The target was a transcriptional regulator from Novosphingobium, possibly a single domain of it.

Target sequence: MPDPGLKIAQELMADADARHVIAELSCWYDDKIPYAREVARDIGMPVEQLRGILQRLIAGGYATYGPLFREDDGMPIGSSYWLTETGEQLRLVMPGFAQAVLSR

Starting nanobody, numbered sequentially: QVQLQESGGGLVQPGGSLRLSCAASGSISSFHRIGWYRQAPGKQREQVATIRINGRLNYADSVKGRFTISRDNAKNTVYLQMNSLKPEDTAVYYCNAWFLGPGGRLAISWGQGTQVTVSS

Computed backbone of the complex, before any changes:
Amino acid sequence: MPDPGLKIAQELMADADARHVIAELSCWYDDKIPYAREVARDIGMPVEQLRGILQRLIAGGYATYGPLFREDDGMPIGSSYWLTETGEQLRLVMPGFAQAVLSR
Amino acid sequence: QVQLQESGGGLVQPGGSLRLSCAASGSISSFHRIGWYRQAPGKQREQVATIRINGRLNYADSVKGRFTISRDNAKNTVYLQMNSLKPEDTAVYYCNAWFLGPGGRLAISWGQGTQVTVSS
Repeated sequence: MPDPGLKIAQELMADADARHVIAELSCWYDDKIPYAREVARDIGMPVEQLRGILQRLIAGGYATYGPLFREDDGMPIGSSYWLTETGEQLRLVMPGFAQAVLSR
Repeated sequence: QVQLQESGGGLVQPGGSLRLSCAASGSISSFHRIGWYRQAPGKQREQVATIRINGRLNYADSVKGRFTISRDNAKNTVYLQMNSLKPEDTAVYYCNAWFLGPGGRLAISWGQGTQVTVSS
């Protein structure tokens, strides 16, 4: 029987829009982590489609949802999404990811 | 879960220097960012200097050229070297860290603060 996580990874890799989201999503250590609607705008995707992909990423353990803090005073200012370490590993092995980054 | 302990505050004359220390209970090389904030009486807390995990440093404009932030990863300690101190630098200085907490979520921790007073 296939691993359920492997099935989720295979379905994500077959979906070009999901690959686009994985390629562009922030990591926890990035200087700025944009909100979902900003990600949707930047990649040209309807926000509800982006949300659906993010839910699939979370279900697979490739992304998480958490708080953001204001740099000036440390107050919580909202929440957003970023890749988990497993999601970063999935991104690194995506077909064409390194080539797409280099061609930019 | 991450605890931060400041030390090195005190009373100093204008033009003097102080070095603040912040000892952390966790490895500071794996924090999203760590640094210093300050709050003067009757004012809002403000960022002074931070080190990000990628090594980038940020300073408030009012301290650039006078203050230097640094870290010693082996001692899990961050320092703030404060030179050419002015009365306007009088404040409680707080260490602050952003780190990866349970569930892979960002979390924040504050120290208790250390008083710096710059006065004749």

All structures and binding changes described here were predicted by computation, and none was observed experimentally.

In the H32S/W98F/L100Q mutant, predicted recognition of the target was far poorer than in the starting design, the current lead. Binder H32 (CDR1) had rested against target W28 and Y29 and hydrogen-bonded to the D30 backbone. In CDR3, W98 had covered target F69, R70 and E71, and L100 had met W28. Smaller or more polar replacements may have weakened this packing, although no reliable complex emerged.

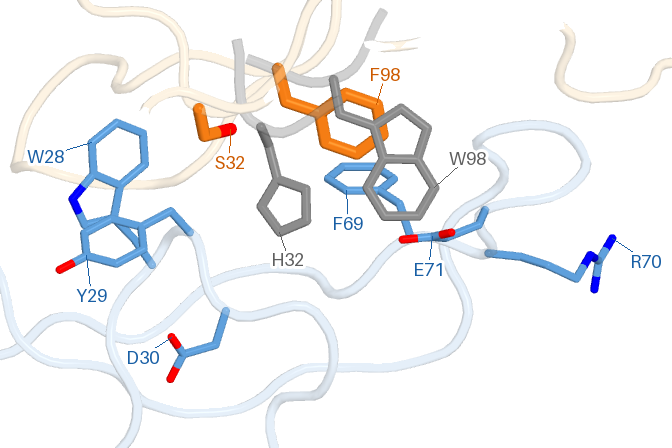
H32S and W98F near target W28–D30 and F69–E71, with old side chains gray, new ones orange and target residues blue. Here and below, any dashes link polar atoms that lie close in one sampled model; the discussion ignores those that don't recur across predictions.

The S30G/N54G/I108D mutant was predicted to bind much worse and could not be placed confidently. Binder S30 and N54 had only grazed target W28 and D31, respectively, whereas I108 (CDR3) had lain against target F69 and G74. Aspartate plausibly suited that nonpolar contact poorly, and the glycines may have loosened their loops.

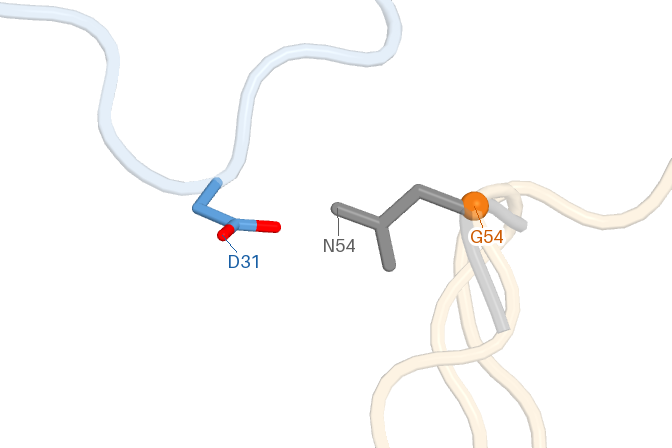
N54G near target D31, overlaid on the earlier pose.

R33L/R52H/I53L brought a large loss in predicted binding, leaving the pose uncertain. Binder R33 (CDR1) had formed a salt bridge with target E71, and R52 (CDR2) with both D31 and E71. Losing positive charge beside these carboxylates seemed costlier than exchanging one aliphatic residue for another at binder 53, against target W28 and Y29.

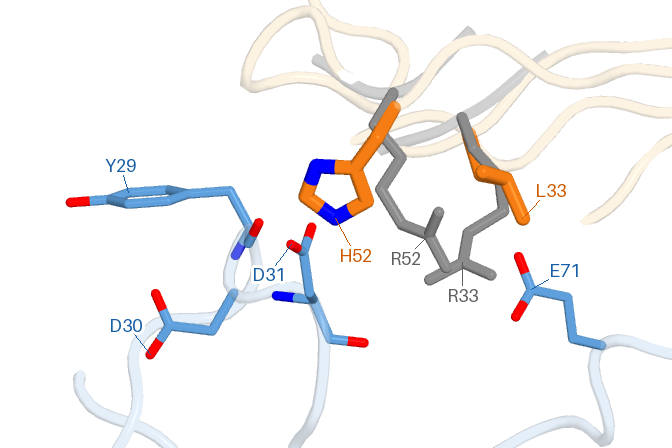
R52H and R33L near target D31 and E71, overlaid on the earlier pose.

The G104L/L106I/I108K mutant was expected to bind far less avidly than the current lead. In CDR3, the G104 backbone had hydrogen-bonded to target W82, with L106 against the same tryptophan. Altered branching there, or a charge beside target F69, could explain why no dependable pose was found.

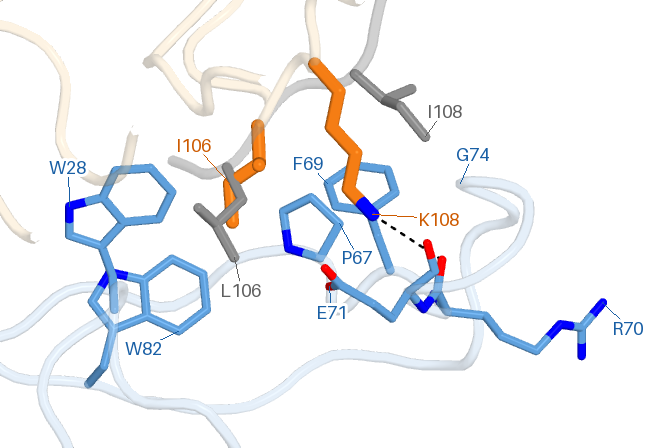
L106I and I108K near target P67, F69, G74 and W82.

With R56G/L100D/A107L, modelled recognition was much poorer and the binding mode unresolved. The edits removed the salt bridge from binder R56 to target D31, replaced the leucine against target W28 with an acid, and enlarged a residue that had skimmed target F69. Any of these may have contributed.

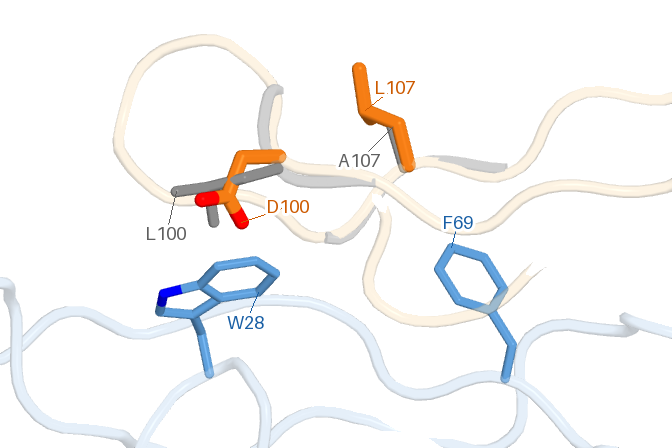
L100D and A107L near target W28 and F69, overlaid on the earlier pose.

The H32A/R33K/I108K mutant bound far worse in the prediction, with no trustworthy placement. Alanine could not supply the side-chain hydrogen bond from binder 32 to target D30. K33 kept its charge but lacked arginine's branched hydrogen-bonding group, and K108 again put a charge at the contact with target F69.

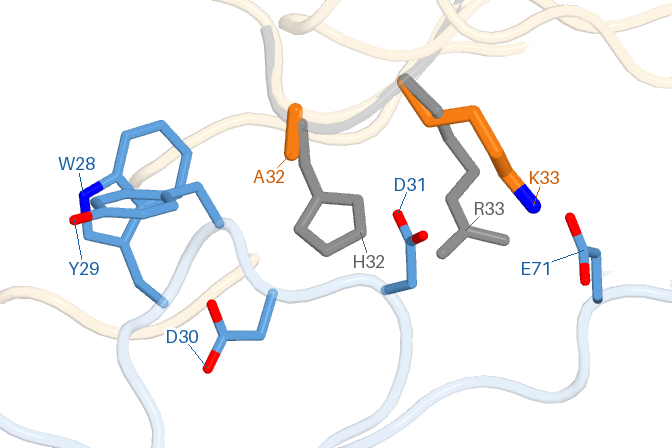
H32A and R33K near target W28–D31 and E71, overlaid on the earlier pose.

H32F/L106P/I108A was a heavy loss for predicted binding and yielded no credible complex. Phenylalanine kept a ring at binder 32 but could not donate a hydrogen bond to target D30. Proline may have distorted CDR3 near target W82, while alanine offered target F69 little surface.

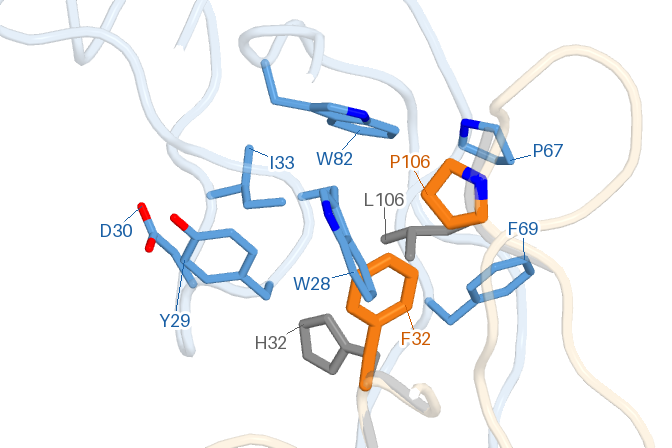
H32F and L106P near target W28–D30 and W82, overlaid on the earlier pose.

The L100Y/R105I/I108Y mutant was likely to bind much less avidly than the current lead, and its orientation was uncertain. Binder R105 had stretched along target G66 and P67. Besides shortening it, the edits substituted bulky rings for the aliphatic residues facing target W28 and F69, possibly crowding the interface.

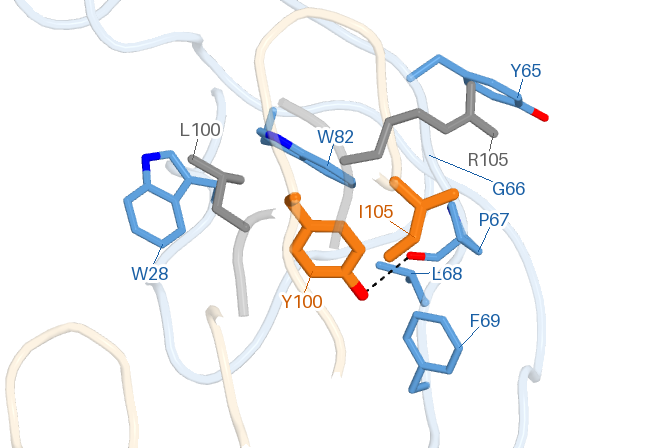
L100Y and R105I near target W28, G66, P67 and F69.

In the R52N/R56Y/I108W mutant, computed recognition fell sharply and no firm pose remained. Both CDR2 arginines had paired with target D31, and their neutral replacements could not form salt bridges. Tryptophan may also have been too large beside target F69 and G74.

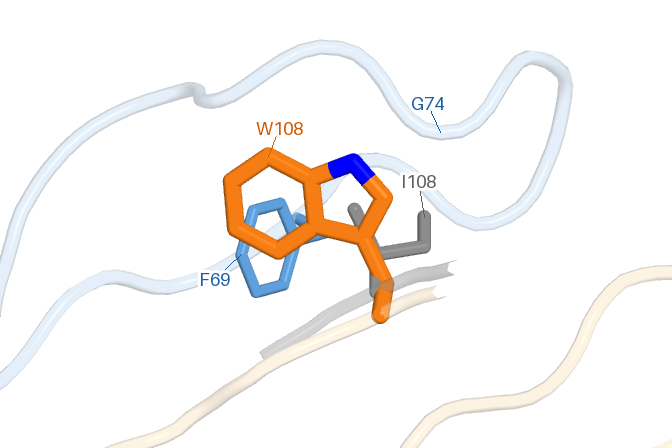
I108W near target F69 and G74, overlaid on the earlier pose.

The T50S/I53R/R105Y mutant was predicted to bind far worse, without a settled geometry. Binder T50 had made no consistent target contact. Arginine introduced charge where I53 had met target W28 and Y29, and tyrosine changed the surface offered to target G66 and P67; their separate effects were unknown.

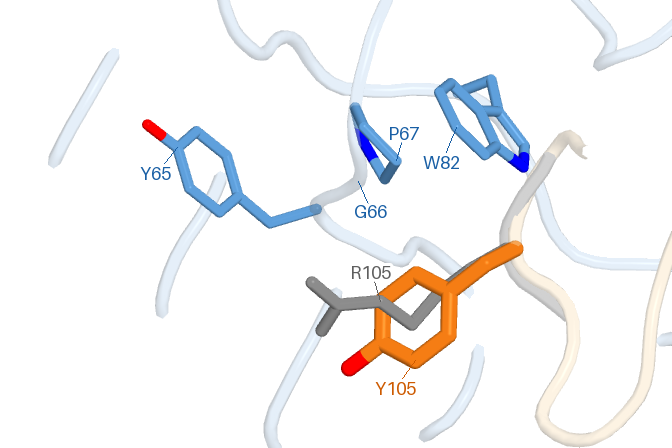
R105Y near target Y65, G66, P67 and W82.

R56Y/G104T/A107W was strongly unfavorable for predicted binding and gave no reliable placement. It again removed a salt bridge to target D31. Threonine may have constrained the CDR3 backbone that bonded to target W82, and tryptophan added considerable bulk near target F69.

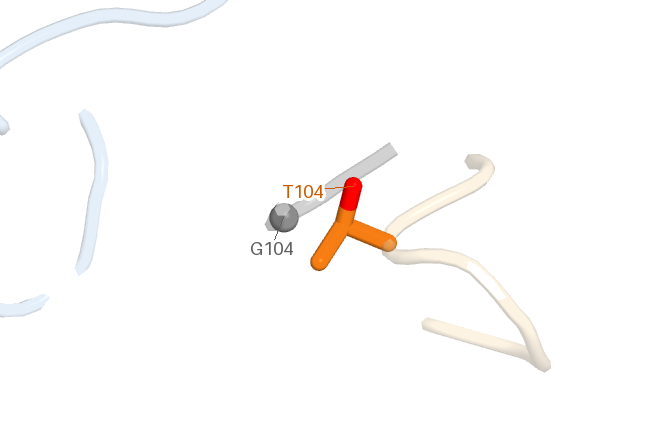
G104T, with no target residue close enough to be drawn.

The G104Y/R105S/I108V mutant was expected to bind more avidly and became the current lead. Binder Y104 retained the backbone hydrogen bond to target W82, added hydrogen bonds to W28 and E88, and nestled against W28, L83, T84 and E85. Other contacts diminished: S105 only brushed target G66, P67 and W82, V108 kept F69 but not G74, and framework Y37 lost its packing against target E71. The tyrosine, offering both a ring and a hydroxyl, was the likeliest source of the gain, though it was not tested alone.

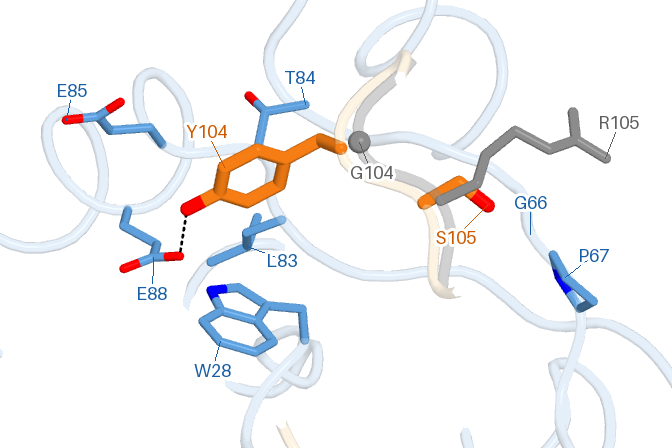
G104Y and R105S near target W28, G66, P67, L83–E85 and E88.

In the L100N/Y104G/L106A mutant, predicted recognition was far poorer than in the new lead, and the complex was ill defined. The edits stripped away the tyrosine and both leucines that had engaged target W28 and W82, probably leaving those rings with too little nonpolar contact.

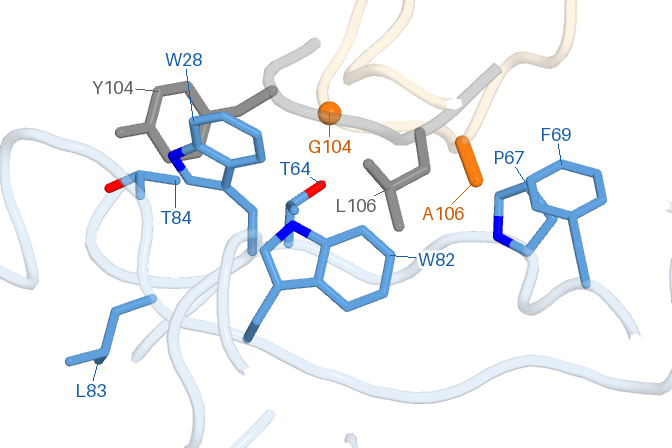
Y104G and L106A near target W28, W82, L83 and T84, overlaid on the earlier pose.

The S30T/F31M/I53L mutant was modelled to bind worse. Binder residues 30 and 31 still only grazed target W28, and L53 met target W28 and Y29 as isoleucine had. The contacts did not explain the decline.

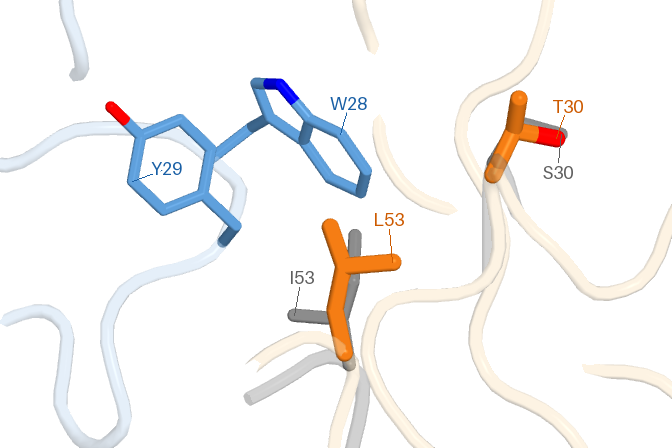
I53L and S30T near target W28 and Y29.

R33I/R52T/L100I was a major setback for predicted binding, with no convincing pose. Neither new residue at binder 33 or 52 could form the former salt bridges to target E71 or D31. This seemed a larger disturbance than the altered branching against target W28.

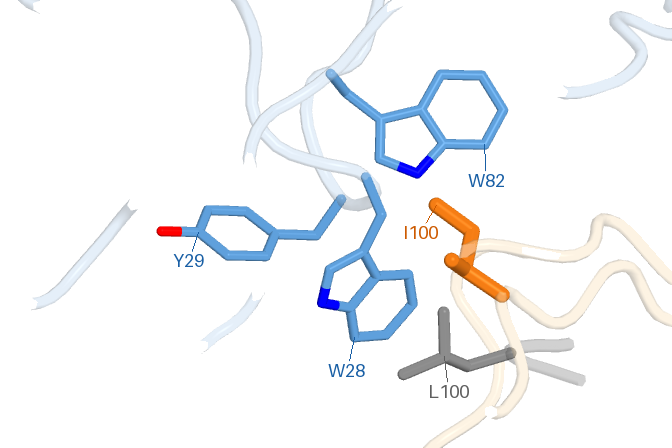
L100I near target W28, Y29 and W82, overlaid on the earlier pose.

The F31Y/Y104W/A107F mutant was likely to bind far less avidly than the current lead and could not be positioned reliably. Tryptophan lacked the hydroxyl with which binder Y104 presumably reached target E88. The other edits enlarged residues at the margins of target W28 and F69, so crowding was also possible.

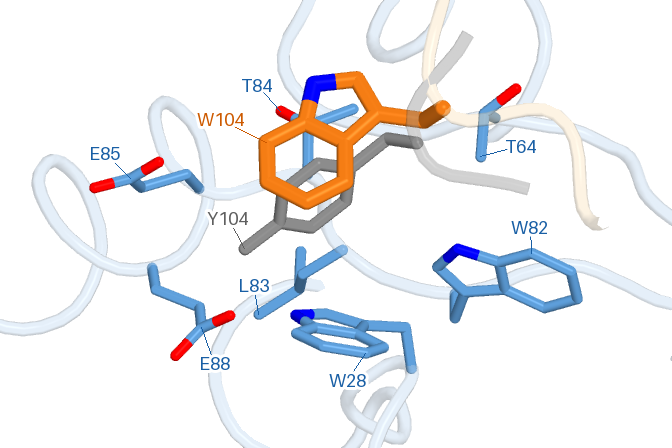
Y104W near target W28, W82–E85 and E88.

With I53N/Y104G/V108A, computed recognition was much poorer and the pose doubtful. Each edit withdrew nonpolar surface, from target W28 and Y29, the L83–E85 stretch, and F69, respectively. Glycine also forfeited the tyrosine's side-chain hydrogen bonds.

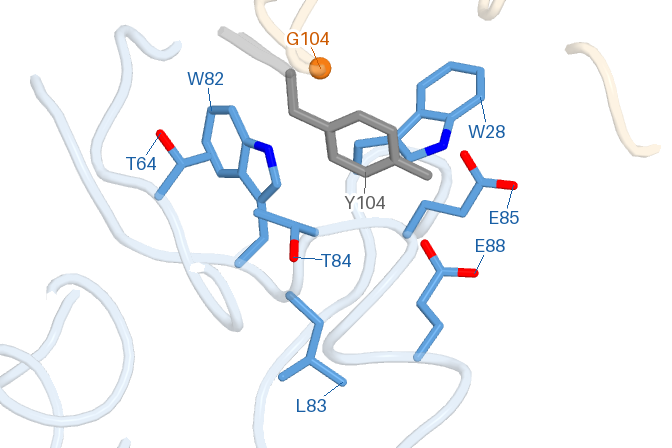
Y104G near target W28, W82–E85 and E88, overlaid on the earlier pose.

The S30L/F31Q/H32K mutant was predicted to bind better and was carried forward as the current lead. Binder K32 preserved the packing against target W28 and Y29 and the hydrogen bond to the D30 backbone, and added one to the W28 backbone. Binder R33 regained packing against target E71, while L30 and Q31 remained peripheral to target W28. Lysine's flexible chain and terminal amine may have suited the backbone carbonyls, but the edits were not separated.

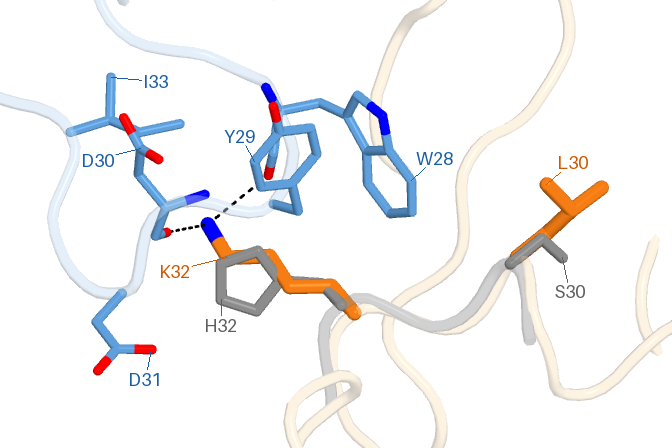
H32K and S30L near target W28–D31 and I33.

Q31F/K32F/Y104G produced a steep fall in predicted binding and no dependable complex. Restoring phenylalanine at binder 31 changed a marginal contact. The other edits removed side chains that had hydrogen-bonded to target W28, D30 and E88, which offered the more plausible explanation.

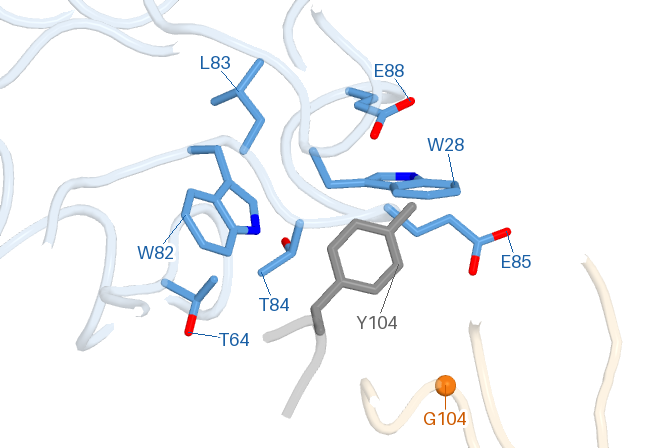
Y104G near target W28, W82–E85 and E88, overlaid on the earlier pose.

The best design overall carried S30L, F31Q, H32K, G104Y, R105S and I108V. It had a confidently modelled interface and was predicted to bind far better than the starting nanobody.

Final sequence: QVQLQESGGGLVQPGGSLRLSCAASGSISLQKRIGWYRQAPGKQREQVATIRINGRLNYADSVKGRFTISRDNAKNTVYLQMNSLKPEDTAVYYCNAWFLGPGYSLAVSWGQGTQVTVSS

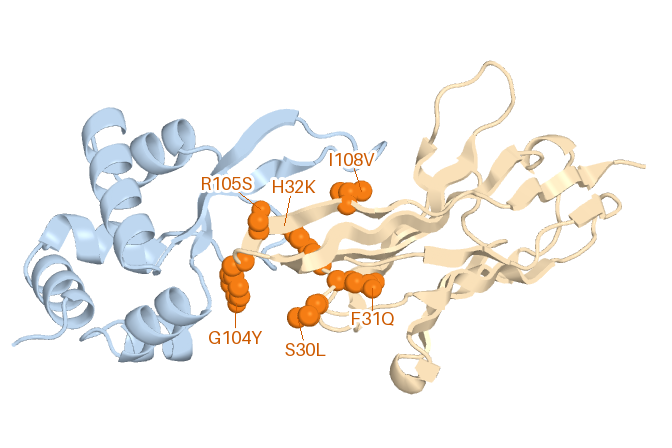
The final complex, with the target pale blue, the binder pale orange and side chains differing from the start as orange spheres.

The predictions favored a binder that matched the target's acidic loops with positive charge and covered its aromatic residues. Arginines at binder 33, 52 and 56 paired with target D31 and E71. Lysine at binder 32 supplied hydrogen bonds to the target W28 and D30 backbone, and tyrosine at 104 linked target W28 to W82–E85 and E88. Nonpolar binder residues completed the interface: I53 and L100 against target W28, L106 against W82, and W98 and V108 against F69. Framework Y37, Q47 and W110 engaged the target E71–D73 loop, and the G103 backbone bonded to target T64.

The predictions disfavored mutants that replaced those arginines, removed Y104, shrank binder 32 or made it phenylalanine, enlarged binder 107, or put charge or large rings at the aliphatic contacts. Because every mutant combined several edits, these preferences remained inferences for any single position.